The target is the plastocyanin-like domain of the non-catalytic subunit of pseutarin-C, a venom prothrombin activator from Pseudonaja textilis.

Target sequence: QLREYHIAAQLEDWDYNPQPEELSRLSESDLTFKKIVYREYELDFKQEEPRDALSGLLGPTLRGEVGDSLIIYFKNFATQPVSIHPQSAVYNKWSEGSSYSDGTSDVERLDDAVPPGQSFKYVWNITAEIGPKKADPPCLTYAYYSHVNMVRDFNSGLIGALLIC

Starting minibinder sequence: GLEAELRRIRDAAVERALREDDPIGPLEEALRALNRVDDGGDQERIAVRFIDEILVLFQRERDRRARQ

Here is the predicted structure of the unmutated complex.
């Protein structure tokens, strides 16, 4: 089956303070930070889809089943080149030649580095190798994130859940 | 129980990510551990919460350190 997602990377002001006090280590509850996050949009990228109130900085949950193709229409509304890719266990290209290294690698193999203001269409084919096996839970949890500068991008908030059922 | 085990996995991942200033490997290791656990419930909500907690705890502490 084909599953389509419209995902943007965008800047947001983030305030850790609204969280329950038992999770807070900050003494200054009014501090805000600039983050780049993934958000889901309707098909023309003019209106963001409603968010799950509990998701926080986390991007939209992407779902697929073995045999599906996930089509990700990606638009970069942020001010830095970014991308969107599943972790290596999901992405065949990754298993042959790792693009991740110690997190400070340049981005020269990045036909997947999408410049500010630009769009890119990704296709992720879900194979049986990454799906749940007989002894596994019904769904397996992976992450997706930006591979342009993994440490920088993760610290900005460019990460989300990928469920393969 | 299960919640306590998941919290231990989460906290270990965050601690390692902060120590190494690199969350990717610890996150992926934590997800492998999560995938071995049969929660019997709403797997999507558990998975989303698990990743969000790792992300927030790591980023909050990293941001706090950068301001000192």

All the structures and outcomes described here are computed predictions, and none has been measured in an experiment.

Is the binder predicted to bind better with phenylalanine in place of Gln59, which rests against the target's Asn155 and hydrogen-bonds to the backbone there and at Phe154? No, about the same, so the starting design remains the baseline. The ring gives up those hydrogen bonds and touches the target's Tyr16, Leu57, Phe154 and Asn155. The wider contact may simply offset what is lost.

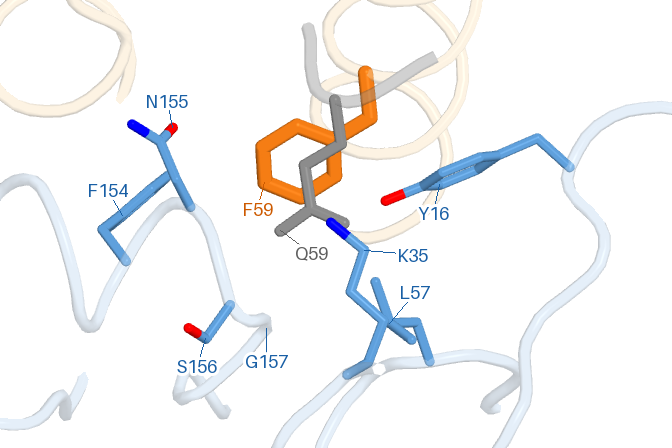
Phenylalanine (orange) in place of the binder's Gln59 (gray), with target residues in blue, including Tyr16, Leu57, Phe154 and Asn155. These views use one predicted model apiece and draw its polar contacts as dashes; the description keeps to bonds found in a majority of the models.

The binder's Leu27 lies against the target's Phe154. Does arginine in place of Leu27 cost us anything in predicted binding? Yes, a great deal, and the swap is dropped. Arginine reaches the target's Phe154 and Ile159, but both are hydrophobic. The likely trouble is a charge drawn away from water with no partner to compensate.

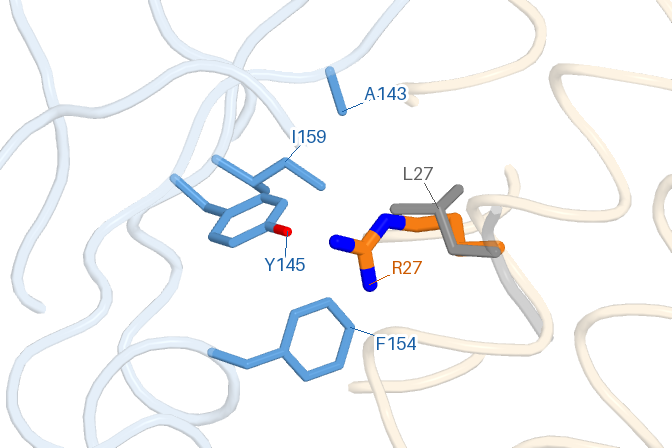
Arginine in place of the binder's Leu27, with the target's Ala143, Tyr145, Phe154 and Ile159.

The binder's Ile51 nestles among the target's Leu58, Ile159 and Ala161. Is modelled binding better with tyrosine in place of Ile51, or not? It is far worse, so isoleucine stays. Tyrosine touches more of the target, including Thr141 and Gly160, and hydrogen-bonds to the backbone of Tyr142 and Ala143. Yet the binder's Val48 loses the target's Leu58, which suggests that the bulky ring disturbs how the helix sits.

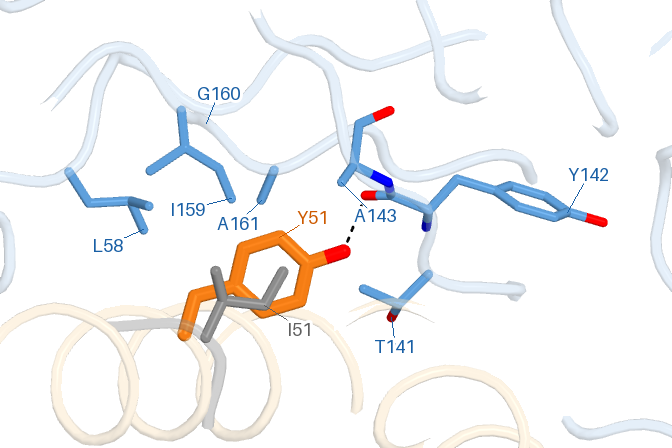
Tyrosine in place of the binder's Ile51, with target residues including Leu58, Tyr142, Ala143 and Ala161.

Should we expect better binding with asparagine in place of Asp52, a binder residue that only grazes the target loop from Leu54 to Leu58? Yes, slightly better, and this design becomes the baseline. Asparagine meets the loop just as lightly, while the backbone of the binder's Gln59 gains a hydrogen bond to the target's Tyr16. A neutral amide may be easier to hold beside this uncharged loop than a carboxylate.

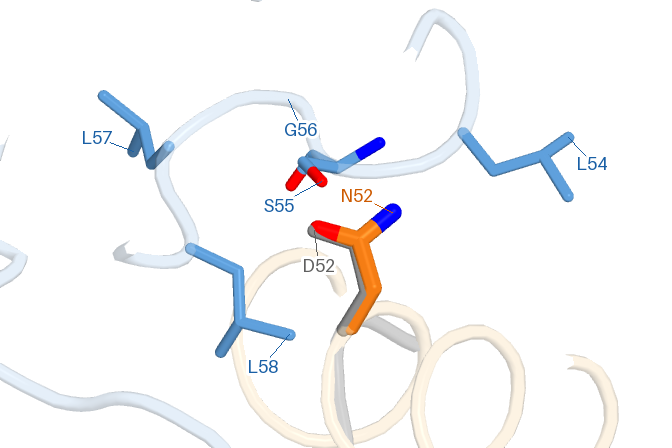
Asparagine in place of the binder's Asp52, with the target's Leu54 through Leu58.

Asp22 sits in a binder loop and has no lasting contact with the target. Does tyrosine in place of Asp22 cost any predicted binding? Yes, binding is lost, and we keep the aspartate. Tyrosine reaches the target's Val151, but the backbone hydrogen bond from the binder's Gln59 to the target's Tyr16 disappears. The contacts do not clearly explain the loss; perhaps aspartate helps shape the turn into the second helix.

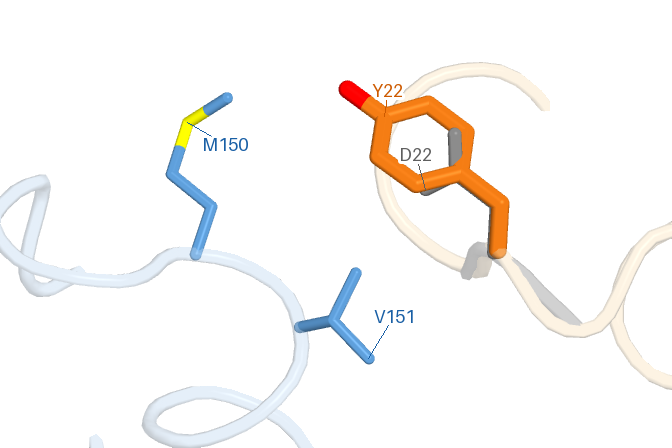
Tyrosine in place of the binder's Asp22, with the target's Met150 and Val151.

On the binder's second helix, Asn35 touches the target's Leu140 and Thr141 and hydrogen-bonds to the latter's backbone. Is the binder computed to bind better with valine in place of Asn35? No, about the same, and the baseline stands. Valine keeps only the contact with Leu140. The hydrogen bond seems dispensable, although new contacts elsewhere may cover for it.

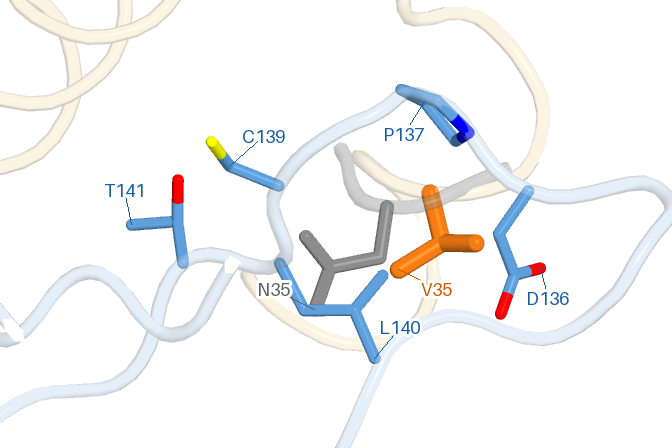
Valine in place of the binder's Asn35, with target residues including Leu140 and Thr141.

In the current baseline, the binder's Gln59 lies against the target's Tyr16 and Asn155, and its side chain hydrogen-bonds to Tyr16 and the backbone of Phe154. Is predicted binding better with leucine in place of Gln59, or not? Better, yes, and leucine joins Asn52 in the baseline. It still touches Tyr16 and Asn155, and its own backbone keeps a hydrogen bond to Tyr16. Leucine probably costs less to shield from water than an amide. Phenylalanine brings no gain in the starting design, so size or shape may matter as well.

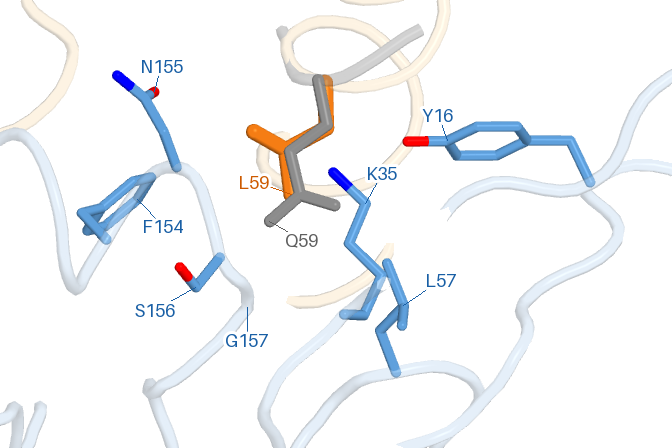
Leucine in place of the binder's Gln59, with target residues including Tyr16, Phe154 and Asn155.

Early in the binder's third helix, Gln43 touches the target's Cys139 and hydrogen-bonds to its backbone. Does methionine in place of Gln43 cost us anything in modelled binding? No cost; binding holds, though with no gain the swap is left out. Methionine loses Cys139 and merely brushes the target's Leu163, so the glutamine's hydrogen bond probably contributes little.

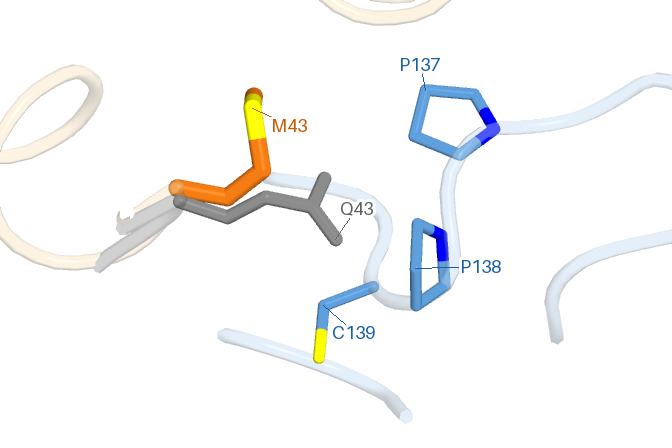
Methionine in place of the binder's Gln43, with the target's Pro137, Pro138 and Cys139.

Is the binder predicted to bind better with leucine in place of Ile51, which now contacts the target's Leu58 and Ala161? No, about the same, and isoleucine remains. Leucine meets the same residues. Set beside the tyrosine trial, this suggests a site that suits a medium-sized aliphatic side chain and cares little where it branches.

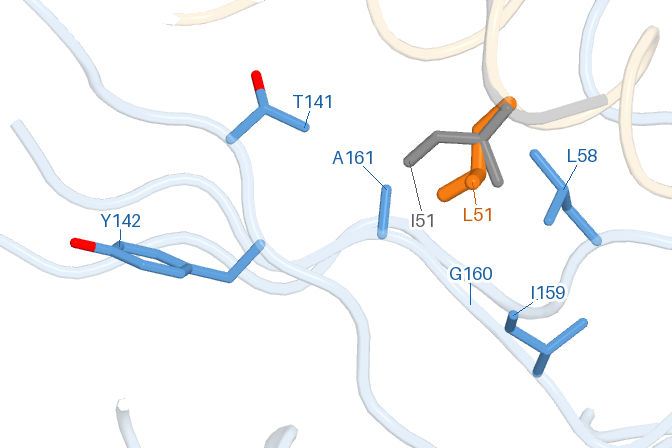
Leucine in place of the binder's Ile51, with target residues including Leu58, Ile159 and Ala161.

The binder's Ile24 leans on Met150 and Phe154 in a target helix. Is computed binding better with valine in place of Ile24, or not? Not better; it is essentially unchanged, and the baseline stays. Valine keeps those partners and also touches the target's Tyr145. A slightly smaller hydrophobic group apparently covers this patch just as well.

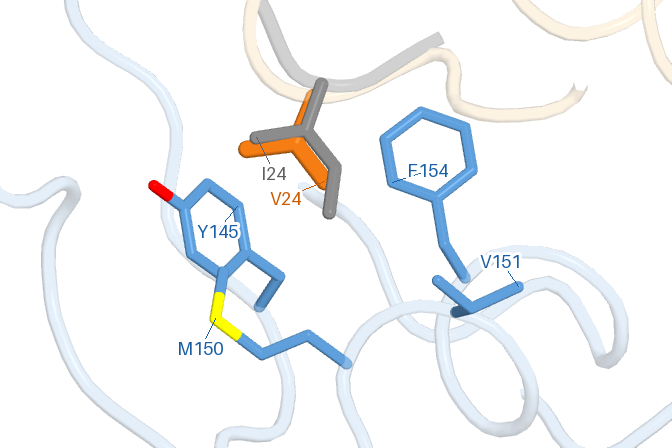
Valine in place of the binder's Ile24, with the target's Tyr145, Met150, Val151 and Phe154.

The binder's Glu28 sits against the target's Gln87 and hydrogen-bonds to its Tyr145. Does methionine in place of Glu28 carry a cost in predicted binding? Yes, binding weakens, so glutamate is kept. Methionine still meets Gln87 but loses the hydrogen bond, and the salt bridge between the binder's Glu44 and the target's Arg63 also goes. This polar spot likely needs a good hydrogen-bond acceptor, which methionine is not.

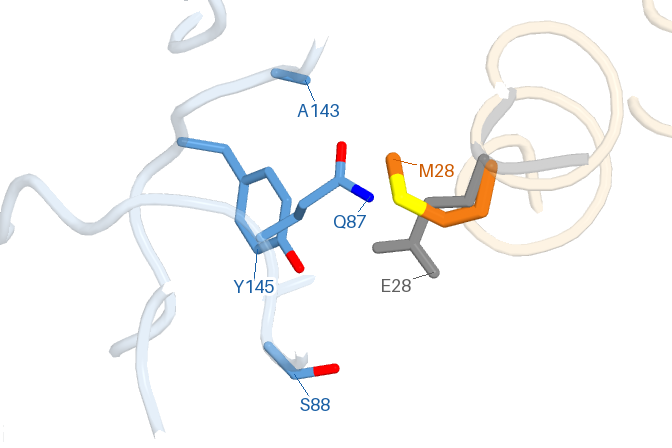
Methionine in place of the binder's Glu28, with the target's Gln87, Ser88, Ala143 and Tyr145.

Near the binder's end, Asp63 touches the target's Tyr16 and Phe33, hydrogen-bonds to that tyrosine and forms a salt bridge with the target's Lys35. Is binding expected to improve with tryptophan in place of Asp63? No, it is about the same, and the swap is set aside. Tryptophan keeps the aromatic neighbours, reaches the target's Leu26 and Asp30, and hydrogen-bonds to the latter's backbone. These gains plausibly balance the lost salt bridge and tyrosine hydrogen bond.

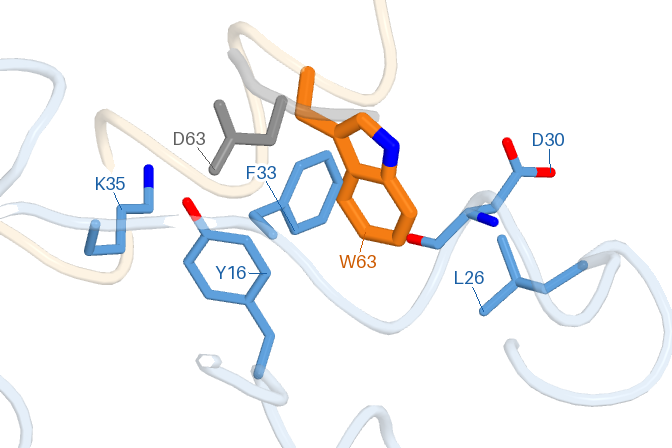
Tryptophan in place of the binder's Asp63, with the target's Tyr16, Leu26, Asp30, Phe33 and Lys35.

Asp38, in the loop between the binder's second and third helices, touches the target's Pro137. Is modelled binding better with methionine in place of Asp38, or not? Better, yes, and the swap enters the baseline alongside Asn52 and Leu59. Methionine rests on the same proline, while the binder's Leu27 gains contact with the target's Ile159. Removing a negative charge beside the nonpolar proline ring and the target's neighbouring Asp136 may be what helps.

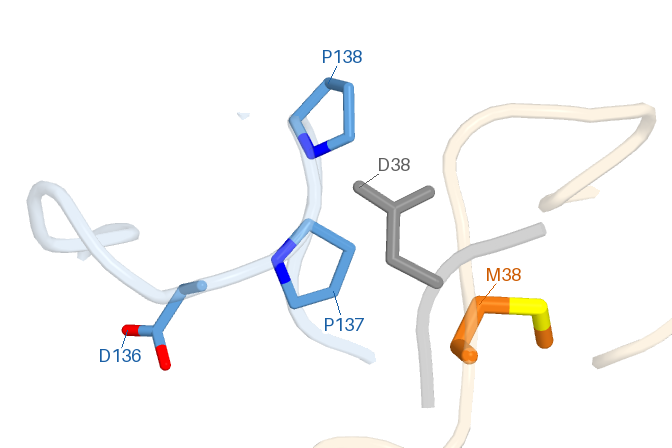
Methionine in place of the binder's Asp38, with the target's Asp136, Pro137 and Pro138.

Do we lose any predicted binding with glutamate in place of Asp63, the binder residue that engages the target's Tyr16, Phe33 and Lys35? No, binding holds about level, and the baseline keeps aspartate. Glutamate reproduces the aromatic contacts, the hydrogen bond and the salt bridge. As with tryptophan, there seems to be room for a larger side chain but little reward for one.

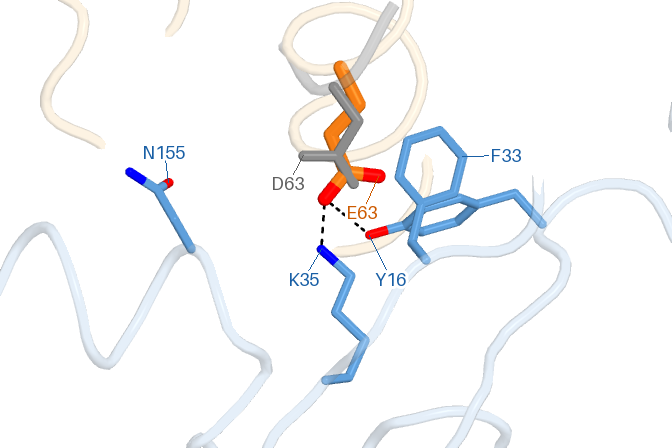
Glutamate in place of the binder's Asp63, with the target's Tyr16, Phe33, Lys35 and Asn155.

Is the binder computed to bind better with glutamine in place of Met38, which lies on the target's Pro137? No, about the same, so methionine stays. Glutamine only skims the target's Pro137 and Thr141. Since it does about as well with so little contact, the earlier gain here probably owes more to removing aspartate than to methionine's fit.

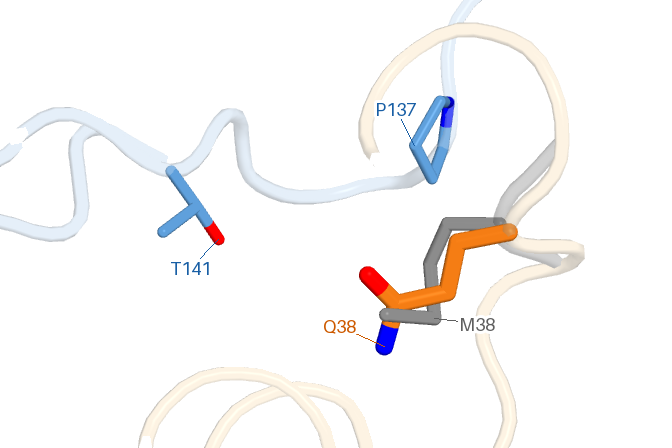
Glutamine in place of the binder's Met38, with the target's Pro137 and Thr141.

The best design overall carries methionine in place of Asp38, asparagine in place of Asp52 and leucine in place of Gln59. It is predicted to bind far better than the starting design, and its interface is modelled with confidence.

Final sequence: GLEAELRRIRDAAVERALREDDPIGPLEEALRALNRVMDGGDQERIAVRFINEILVLFLRERDRRARQ

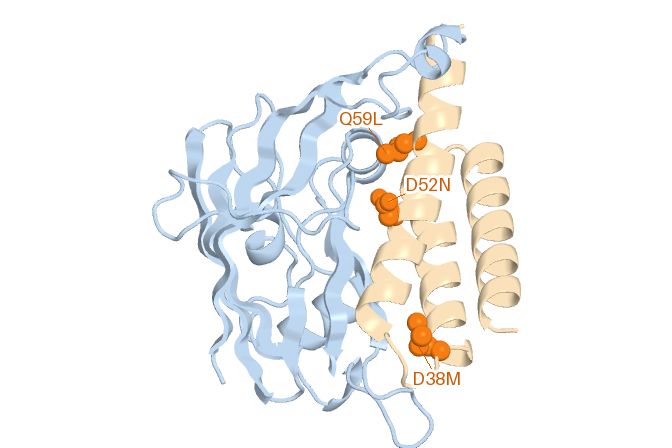
The final complex, with the target in pale blue, the binder in pale orange and the binder's Met38, Asn52 and Leu59 side chains as orange spheres.

The predictions favor a binder with a hydrophobic centre of moderately sized side chains. The binder's Pro23, Ile24, Leu27, Leu55 and Phe58 gather around the target's Phe154, while its Leu31 meets the target's Tyr142 and Ala143, and its Ile51 meets the target's Leu58 and Ala161. Of these binder positions, only 24, 27 and 51 are tested: isoleucine or valine suits 24, leucine suits 27, and isoleucine or leucine suits 51.

Around that centre, the predictions favor glutamate at binder position 28 to hydrogen-bond with the target's Tyr145, leucine at 59 against the target's Tyr16 and Asn155, uncharged side chains at 38 and, more mildly, at 52, and aspartate over tyrosine at 22. Binder positions 35, 43 and 63 tolerate the swaps tried. The main things to avoid are a charge like arginine's at 27, a bulky ring like tyrosine's at 51, and the assumption that touching more of the target means better predicted binding.